Variants of an antibody Fv against a Streptomyces beta/gamma crystallin domain protein

The target is a Streptomyces protein containing a beta/gamma crystallin 'Greek key' domain. The site spans beta strands rich in aromatic side chains and neighbouring loops that mix charged, polar and hydrophobic residues. All structures and binding outcomes described here come from computation, and none has been measured.

Target sequence: MRIRRTLRTAITSTVMTGVFVLGTGVASASSFLSWEGPQNTGRAKEVFACGCNNIDPNFRAAYRFKHTGQDATMYNQDNCQGQSHFTFHGSQESRDPFGWRSVFFHC

Starting Fv: VH: QVQLQESGPGLVKPSQTLSLTCSFSGFSLSTSPYGVGWIRQPSGKGLEWLAYINKDDKKNYNPSLKSRLTISKDTSKNQVSLKITSVTAADTAVYFCARSQGYLITYWGQGTLVTVSS VL: DIQMTQSTSSLSASVGDRVTITCRASQRIDGFLAWYQQKPGKAVKLLIYYASGLQSGVPSRFSGSGSGTDYTLTISSLQQEDFATYFCQQFYDDPLTFGQGTKLEIK

Backbone model:
């Protein structure tokens, strides 16, 4: 344990990557979990940094968005470019594959 | 489960406006990250994507047809509509509606034939 | 616009045959390719997403492969219910475009 930058906790973990710099999360930010297999099967990867996150090409067969305070906007292009497609305002999941390439978390 | 059903006029005269309606069930555009769109297939020819709309009223049109297309939705009725103005015989086709999740089309209707003839 | 070409418009085969249908894109689409099955009087069915992902409920005799510009759909042991028209489709960029279709007929 070292710096308490305000709170939340510092050494990086897969739960808290990017802007929150506090390391392992007590969880707090909204996140987008996606699976390599349909029906939420196989391995999964999670993205949760504020701002733009690219979705791993091999993990687009199902998803779960957990809303904990931040909305998320989905894009059909990498790097949150082009016209936005859809904005999540609450938690939602799907067992079906999707075509989104990136997600922007509104912090 | 997820179902989509197209309805249209069957026959339309040249220069008129073609109106199509997609009625769907098993999901809602009011809360879901889906888009509903239109694809057509002229007889003996390939499929041509036309337009799509999502719950946020984001619309995409095929650029080659954009000036003649209008897509709209009625979320309370679970319906999406397409209008094509100034039709000609080239607009004769089977018209499909379909549901997508980010450009990936996952479910289709059975299609409805529209013939443009005097 | 990205052109999708299925060089074979019709293919005759017998039950039990291994069948391969090809699809080529006019530029790299990096696996953003889907395969659909169309039967008269029935809704079109998604078979394969992202070039090789098997949609839920699709029999395991269907498989997809390919990368870059060249893609294939394979039916490892043809069944009576597999006689249909098969379309590839790119979802890499607007406008979404389809191959011309390959009709699989009973020999």
């Amino acid at each position: 344990m070292r710096i308490r930058r305000t709170l939340r906790t510092a050494i990086t973990s897969t739960v808290m990557t990017g802007v929150f710099v506090l390391g392992t999360g007590v969880a707090s930010a909204s996140s987008f979990l996606s699976w390599e297999g349909p029906q939420n099967t196989g391995r999964a990867k999670e993205v949760f940094a504020c701002g733009c996150n690219n979705i791993d090409p091999n993990f687009r067969a199902a998803y779960r968005f957990k809303h904990t305070g931040q909305d998320a906007t989905m894009y059909n292009q990498d790097n949150c470019q082009g016209q936005s497609h859809f904005t999540f305002h609450g938690s939602q999941e799907s067992r079906d594959p999707f075509g989104w390439r990136s997600v922007f978390f509104h912090c | 489960q997820v179902q989509l059903q197209e309805s249209g006029p069957g026959l339309v005269k040249p220069s008129q406006t073609l109106s199509l309606t997609c009625s769907f069930s098993g999901f809602s555009l009011s809360t879901s990250p889906y888009g509903v769109g239109w694809i057509r297939q002229p007889s003996g020819k390939g499929l041509e994507w036309l337009a799509y709309i999502n719950k946020d009223d984001k619309k995409n049109y095929n650029p080659s047809l954009k000036s003649r297309l209008t897509i709209s939705k009625d979320t309370s009725k679970n319906q999406v509509s397409l209008k094509i103005t100034s039709v000609t015989a080239a607009d004769t086709a089977v018209y499909f509606c379909a549901r997508s999740q980010g450009y990936l089309i996952t479910y289709w209707g059975q299609g409805t034939l529209v013939t443009v003839s005097s | 616009d990205i052109q999708m070409t299925q060089s074979t418009s019709s293919l005759s085969a017998s039950v039990g045959d291994r069948v391969t249908i090809t699809c080529r894109a006019s530029q790299r689409i990096d696996g953003f390719l889907a395969w659909y099955q169309q039967k008269p009087g029935k809704a079109v069915k998604l078979l394969i997403y992202y070039a090789s992902g098997l949609q839920s409920g699709v029999p395991s005799r269907f498989s997809g492969s390919g990368s870059g510009t060249d893609y294939t759909l394979t039916i490892s042991s043809l069944q009576q219910e597999d006689f249909a028209t098969y379309f590839c489709q790119q979802f890499y960029d607007d406008p979404l475009t389809f191959g011309q279709g390959t009709k699989l007929e009973i020999k």

Binder residues are prefixed VH or VL, and residues without a prefix belong to the target. Numbering is sequential along each chain. Each mutant is made from and compared with the baseline, the best design so far, which is initially the starting Fv.

1. For isoleucine in place of VH Thr31 and lysine in place of VH Arg99, the model expects binding to fall. The threonine only grazes Gln92, whereas the isoleucine hydrogen-bonds to it through its own backbone. Lysine keeps the salt bridge with Asp96. Arginine's broader charged group may suit that carboxylate better, but either replacement could be responsible.

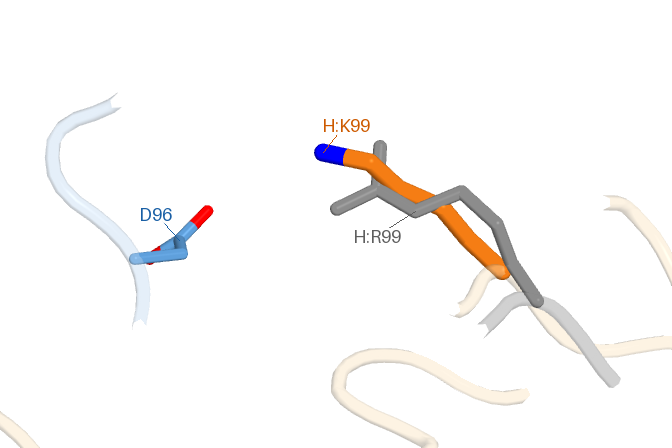
Lysine in place of VH Arg99 is shown near Asp96, with the old side chain gray, the new one orange and the target blue. These views use one predicted model apiece and draw its polar contacts as dashes; a bond that most other predictions lack is treated as absent in the text.

2. With glutamine in place of VH Asp56, predicted binding resembles that of the baseline. Both side chains hydrogen-bond to the backbone of Thr87, and the longer glutamine also rests against Phe86. This added CDR-H2 contact brings no clear advantage, and the baseline stands.

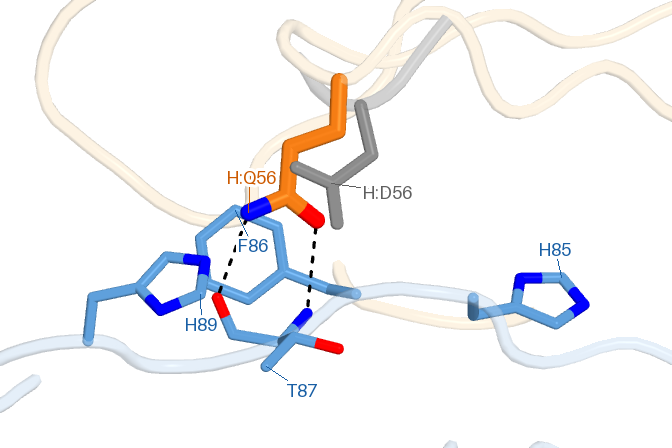
Glutamine in place of VH Asp56 is shown with His85, Phe86, Thr87 and His89.

3. Leucine in place of VH Pro33, with asparagine in place of VH Lys58, is predicted to be detrimental to binding. The CDR-H1 proline lies against Phe86, Phe88, Gln92 and Trp100, and leucine loses the tryptophan contact. The lysine touches Gln83 and hydrogen-bonds to Ser84, while the shorter asparagine bonds only to the Ser84 backbone. Poorer fit among the aromatic rings and reduced reach are both plausible causes.

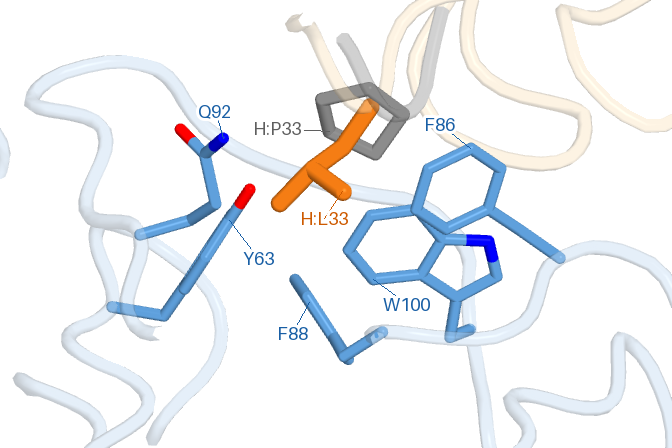
Leucine in place of VH Pro33 is shown with Tyr63, Phe86, Phe88, Gln92 and Trp100.

4. With glutamate in place of VH Asn54, computed affinity turns out essentially unchanged. The asparagine hydrogen-bonds to the backbone of His85, whereas glutamate lies against the histidine and bonds to its side chain. One way of holding this strand residue appears about as useful as the other, and the asparagine stays.

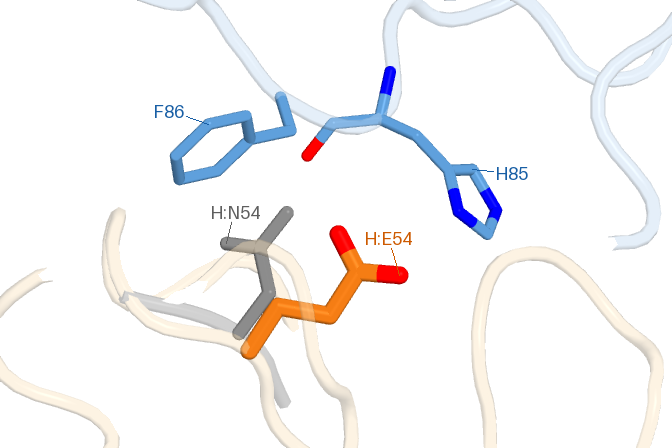
Glutamate in place of VH Asn54 is shown with His85 and Phe86.

5. Should the binder carry tyrosine in place of VL Phe32, its affinity is expected to rise. The CDR-L1 ring remains against Arg60 and Arg101 and gains a hydrogen bond to Arg60. A hydroxyl plausibly suits this basic patch by offering a polar partner without sacrificing the aromatic face. Elsewhere, VL Tyr50 trades its bond to the Phe98 backbone for contact with Pro57, VL Gln55 meets Pro97, and VL Phe91 meets Gly99. This mutant becomes the baseline.

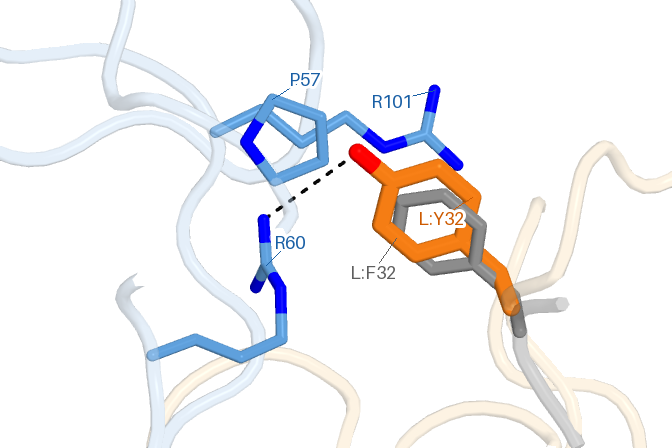
Tyrosine in place of VL Phe32 is shown with Pro57, Arg60 and Arg101.

6. Carrying asparagine in place of VH Tyr103, the binder is improved in modelled binding. Either residue at this CDR-H3 position touches Asn76 and hydrogen-bonds to it through the binder's backbone. The differences lie nearby, where VH Gln101 settles against Tyr63 and the VL Tyr92 backbone bonds to Gln77. The smaller polar side chain may let the surrounding loops seat more comfortably. The replacement is carried forward.

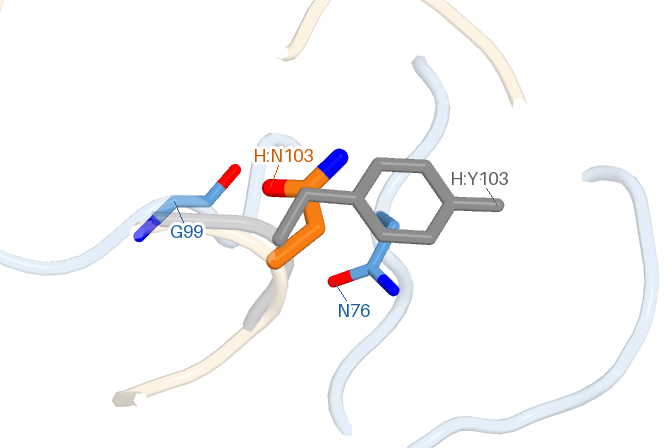
Asparagine in place of VH Tyr103 is shown with Asn76 and Gly99.

7. For phenylalanine in place of VL Tyr49, the model expects binding to hold. Without its hydroxyl, this framework residue loses a hydrogen bond to the Glu36 backbone. It also exchanges contact with Arg60 for Pro38, while remaining against Ala61 and Pro97. The hydroxyl seems dispensable on this largely nonpolar patch, but the baseline keeps tyrosine.

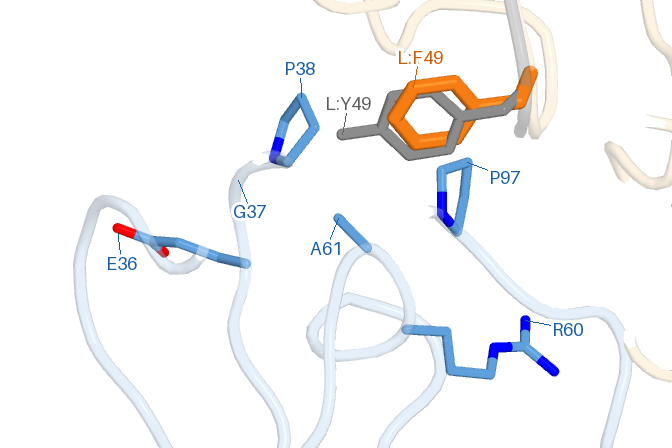
Phenylalanine in place of VL Tyr49 is shown with Glu36, Pro38, Arg60, Ala61 and Pro97.

8. With arginine in place of VH Tyr34 and leucine in place of VH Asp56, predicted binding trails that of the baseline. Arginine turns a glancing contact with Ser94 into a hydrogen bond. Leucine, like the aspartate in this baseline, scarcely reaches Thr87. Meanwhile VH Gln101 loses its hold on Tyr63, and VL Tyr32 no longer rests against Arg60. These shifts may outweigh the new bond, though neither replacement can be singled out.

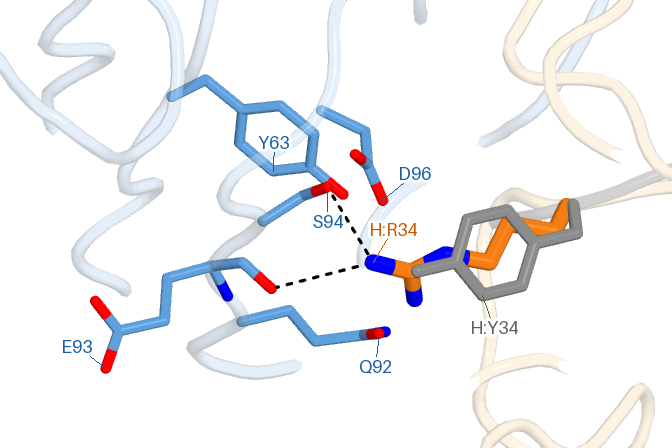
Arginine in place of VH Tyr34 is shown with Tyr63, Gln92, Glu93, Ser94 and Asp96.

9. Glutamine in place of VH Ser32 is predicted to be neutral for binding. Serine brushes Phe86 and Gln92, and glutamine only brushes Gln92. The position appears too peripheral for the longer side chain to find a firm partner, and serine is retained.

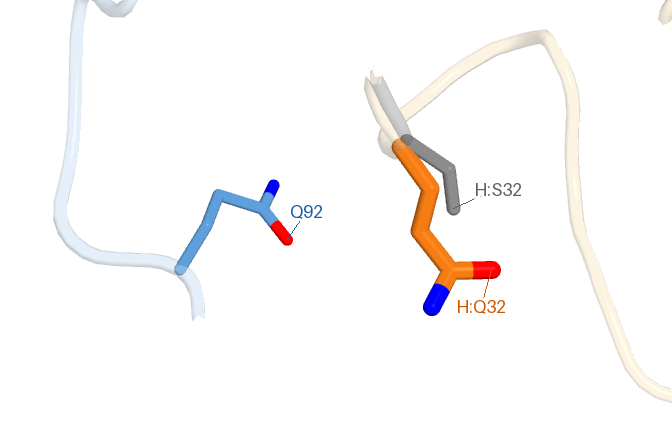
Glutamine in place of VH Ser32 is shown with Gln92.

10. With glutamate in place of VH Asp56 and tyrosine in place of VH Asn103, computed affinity turns out lower. Glutamate lies against Phe86 and bonds to the Thr87 backbone, where aspartate makes only marginal contact. Tyrosine preserves the interactions with Asn76, but VH Gln101 loses its packing against Tyr63. Because the tyrosine undoes mutant 6, it is the likelier cause, although the effect of glutamate is not isolated.

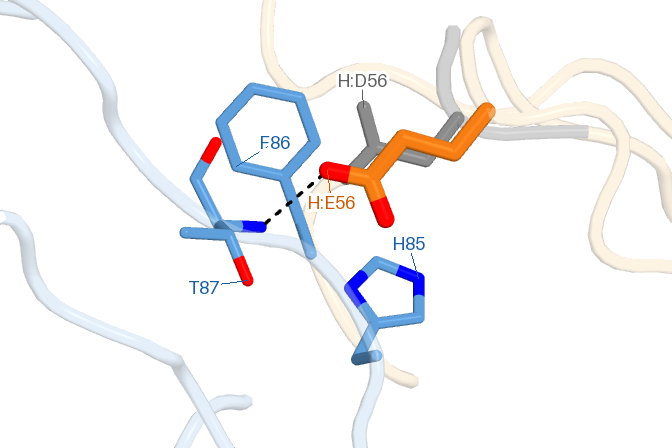
Glutamate in place of VH Asp56 is shown with His85, Phe86 and Thr87.

11. Should the binder carry asparagine in place of VL Ser56, its affinity is expected to hold steady. The CDR-L2 serine touches Pro38 and Gln39 and hydrogen-bonds to the latter. Asparagine merely rests against Gln39, which suggests that the lost interactions contribute little. The baseline is unaltered.

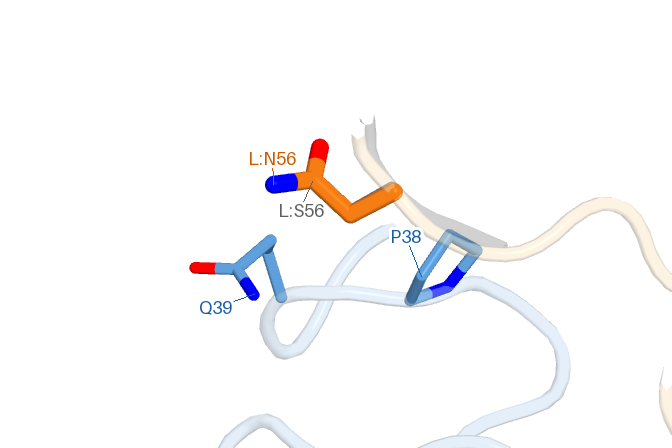
Asparagine in place of VL Ser56 is shown with Pro38 and Gln39.

12. Carrying tryptophan in place of VH Leu104 and aspartate in place of VL Tyr92, the binder is severely impaired in modelled binding. Tryptophan contacts Pro97 and Phe98, as leucine does. In CDR-L3, aspartate keeps the bonds from its backbone to Gln77 and Arg101, and substitutes a salt bridge for the ring's packing against Arg101. However, Arg60 loses its contacts with VL Tyr32 and VL Tyr49. The bulky indole, the loss of the tyrosine ring, or both may unsettle this region beyond what a salt bridge can repay.

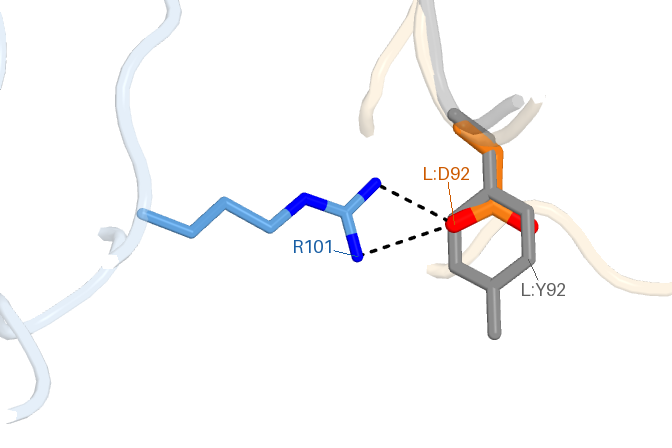
Aspartate in place of VL Tyr92 is shown with Arg101.

13. For asparagine in place of VH Gly102, the model expects binding to fall sharply. The glycine sits lightly among Asn76, His85, Gly99 and Trp100. Asparagine hydrogen-bonds to Asn76 and the Gly99 backbone and presses against His85, Gly99 and Trp100. Its neighbours lose contacts, as VH Gln101 parts from Tyr63 and the VH Asn103 backbone no longer bonds to Asn76. The loop probably depends on glycine's small size or backbone freedom, so that added contacts come at the expense of overall fit.

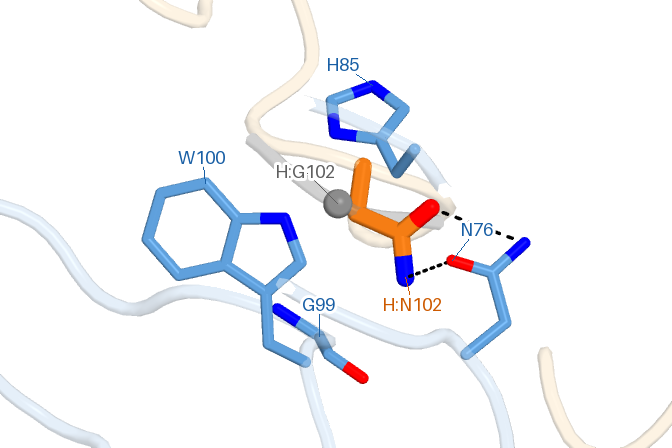
Asparagine in place of VH Gly102 is shown with Asn76, His85, Gly99 and Trp100.

14. With aspartate in place of VL Gly31, predicted binding falls short of the baseline's. Neither residue makes a lasting contact with the target, so direct contacts do not explain the result. VL Tyr49 loses Glu36 and Arg60, and VL Tyr50 shifts from Pro57 to the Phe98 backbone. An indirect effect through the shape of CDR-L1 is possible.

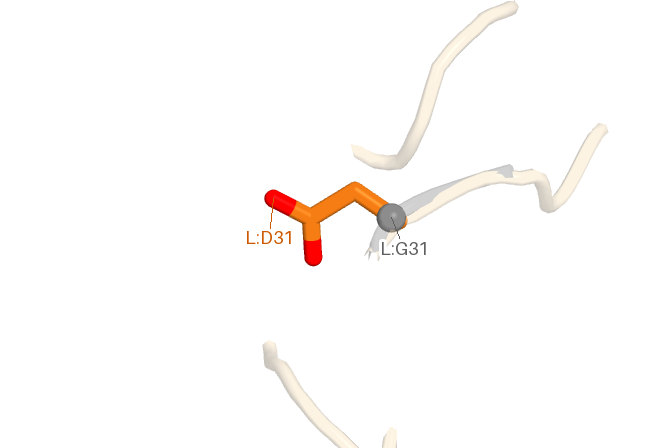
Aspartate in place of VL Gly31 is shown with no target residue near enough to be drawn.

15. Alanine in place of VH Pro33, with glutamine in place of VH Asp56, is predicted to benefit binding. Alanine preserves the proline's contacts with Phe86, Phe88 and Trp100. Glutamine lies against Phe86 and bonds to the Thr87 backbone, both of which the aspartate only skims. VH Tyr34 and VH Lys58 gain hydrogen bonds to Ser94 and Gln83, respectively, although VH Gln101 and VL Tyr49 lose theirs to Tyr63 and Glu36. The glutamine alone is neutral in mutant 2, but on a different baseline, so the gain can be assigned only to the pair, which may fit the strand surface better. Both replacements enter the baseline.

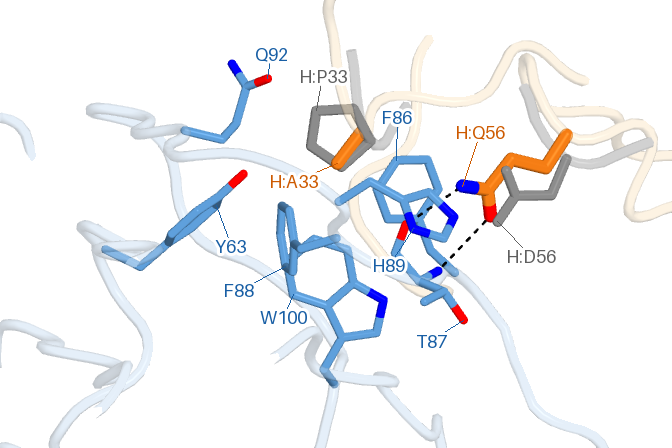
Alanine in place of VH Pro33 and glutamine in place of VH Asp56 are shown with target residues including Phe86, Thr87, Phe88 and Trp100.

16. With tyrosine in place of VH Thr31 and arginine in place of VH Tyr107, computed affinity turns out about the same. The new tyrosine, like threonine, hardly reaches Gln92. Arginine forms a salt bridge with Asp96, replacing the hydrogen bond and packing of VH Tyr107. Since VH Arg99 already pairs with that carboxylate, further positive charge may add little. Neither replacement is kept.

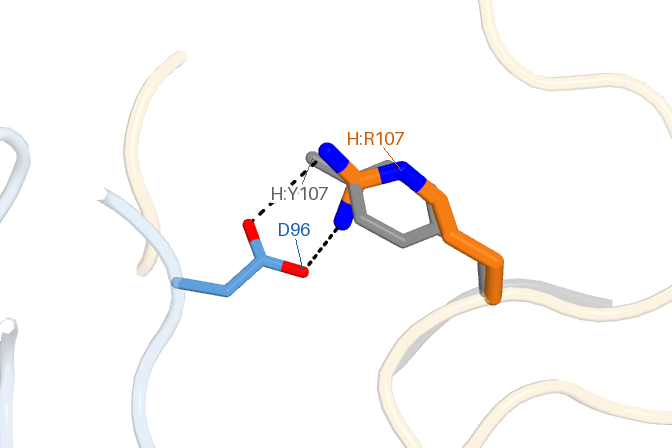
Arginine in place of VH Tyr107 is shown with Asp96.

17. Should the binder carry tyrosine in place of VH Asn103, its affinity is expected to fall. The ring still touches Asn76, but the hydrogen bond from the binder's backbone to that residue is lost. This single replacement agrees with mutants 6 and 10. Tyrosine retains the bond in those comparisons, so a better fit for the smaller side chain is the more consistent inference.

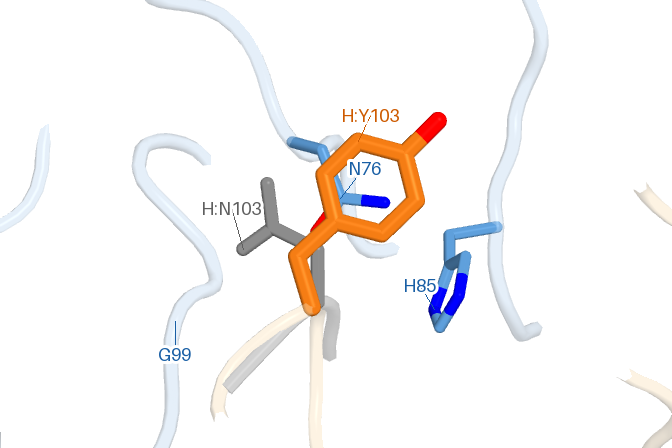
Tyrosine in place of VH Asn103 is shown with Asn76, His85 and Gly99.

18. Carrying asparagine in place of VL Ser56, the binder is effectively unchanged in modelled binding. On this baseline asparagine keeps the serine's contacts with both Pro38 and Gln39, but again lacks the hydrogen bond to Gln39. As in mutant 11, that bond appears to matter little, and serine stays.

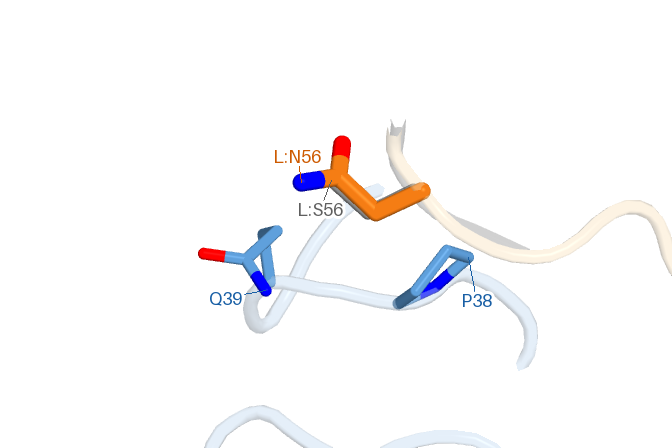
Asparagine in place of VL Ser56 is shown beside Pro38 and Gln39.

The best design overall is mutant 15, which is predicted to bind far better than the starting Fv and has a confidently modelled interface. It carries alanine in place of VH Pro33, glutamine in place of VH Asp56, asparagine in place of VH Tyr103 and tyrosine in place of VL Phe32.

Final Fv: VH: QVQLQESGPGLVKPSQTLSLTCSFSGFSLSTSAYGVGWIRQPSGKGLEWLAYINKQDKKNYNPSLKSRLTISKDTSKNQVSLKITSVTAADTAVYFCARSQGNLITYWGQGTLVTVSS VL: DIQMTQSTSSLSASVGDRVTITCRASQRIDGYLAWYQQKPGKAVKLLIYYASGLQSGVPSRFSGSGSGTDYTLTISSLQQEDFATYFCQQFYDDPLTFGQGTKLEIK

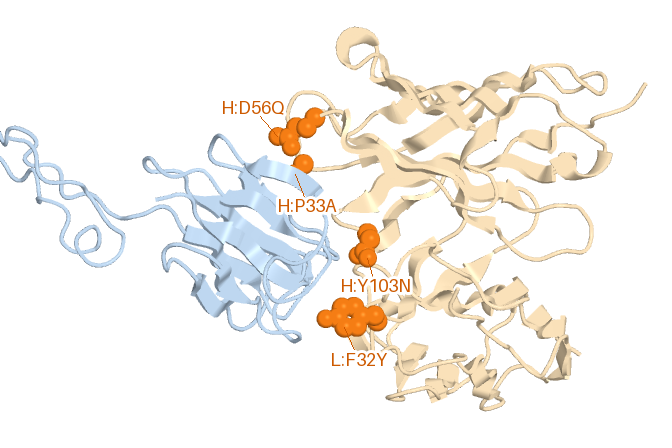
The final complex is shown with the target pale blue, the binder pale orange and the side chains that differ from the start as orange spheres.

The predictions favor a binder whose CDR-H3 lies closely along the target loop from Asp96 to Trp100. VH Arg99 and VH Tyr107 engage Asp96, VH Gln101 hydrogen-bonds to Ser94 and the loop backbone, and VH Leu104 covers Pro97 and Phe98, although these roles rest mainly on modelled contacts. Single replacements support glycine at VH 102 and a small polar residue, asparagine, at VH 103 beside Asn76.

On the strands, the favored combination is a compact nonpolar residue at VH 33 against Phe86, Phe88 and Trp100, with a glutamine at VH 56 reaching the Thr87 backbone. Around Arg60 and Arg101, the predictions favor aromatic VL residues, particularly a hydrogen-bonding tyrosine at VL 32. VH 32, VH 54, VL 49 and VL 56 tolerate the alternatives examined.

The predictions most strongly disfavor asparagine at VH 102 and the pairing of tryptophan at VH 104 with aspartate at VL 92. They also disfavor tyrosine at VH 103, aspartate at VL 31 and the paired replacements of mutants 1, 3 and 8. At this site, a new hydrogen bond or salt bridge does not by itself raise predicted affinity, and the fit of the surrounding loops appears to matter at least as much.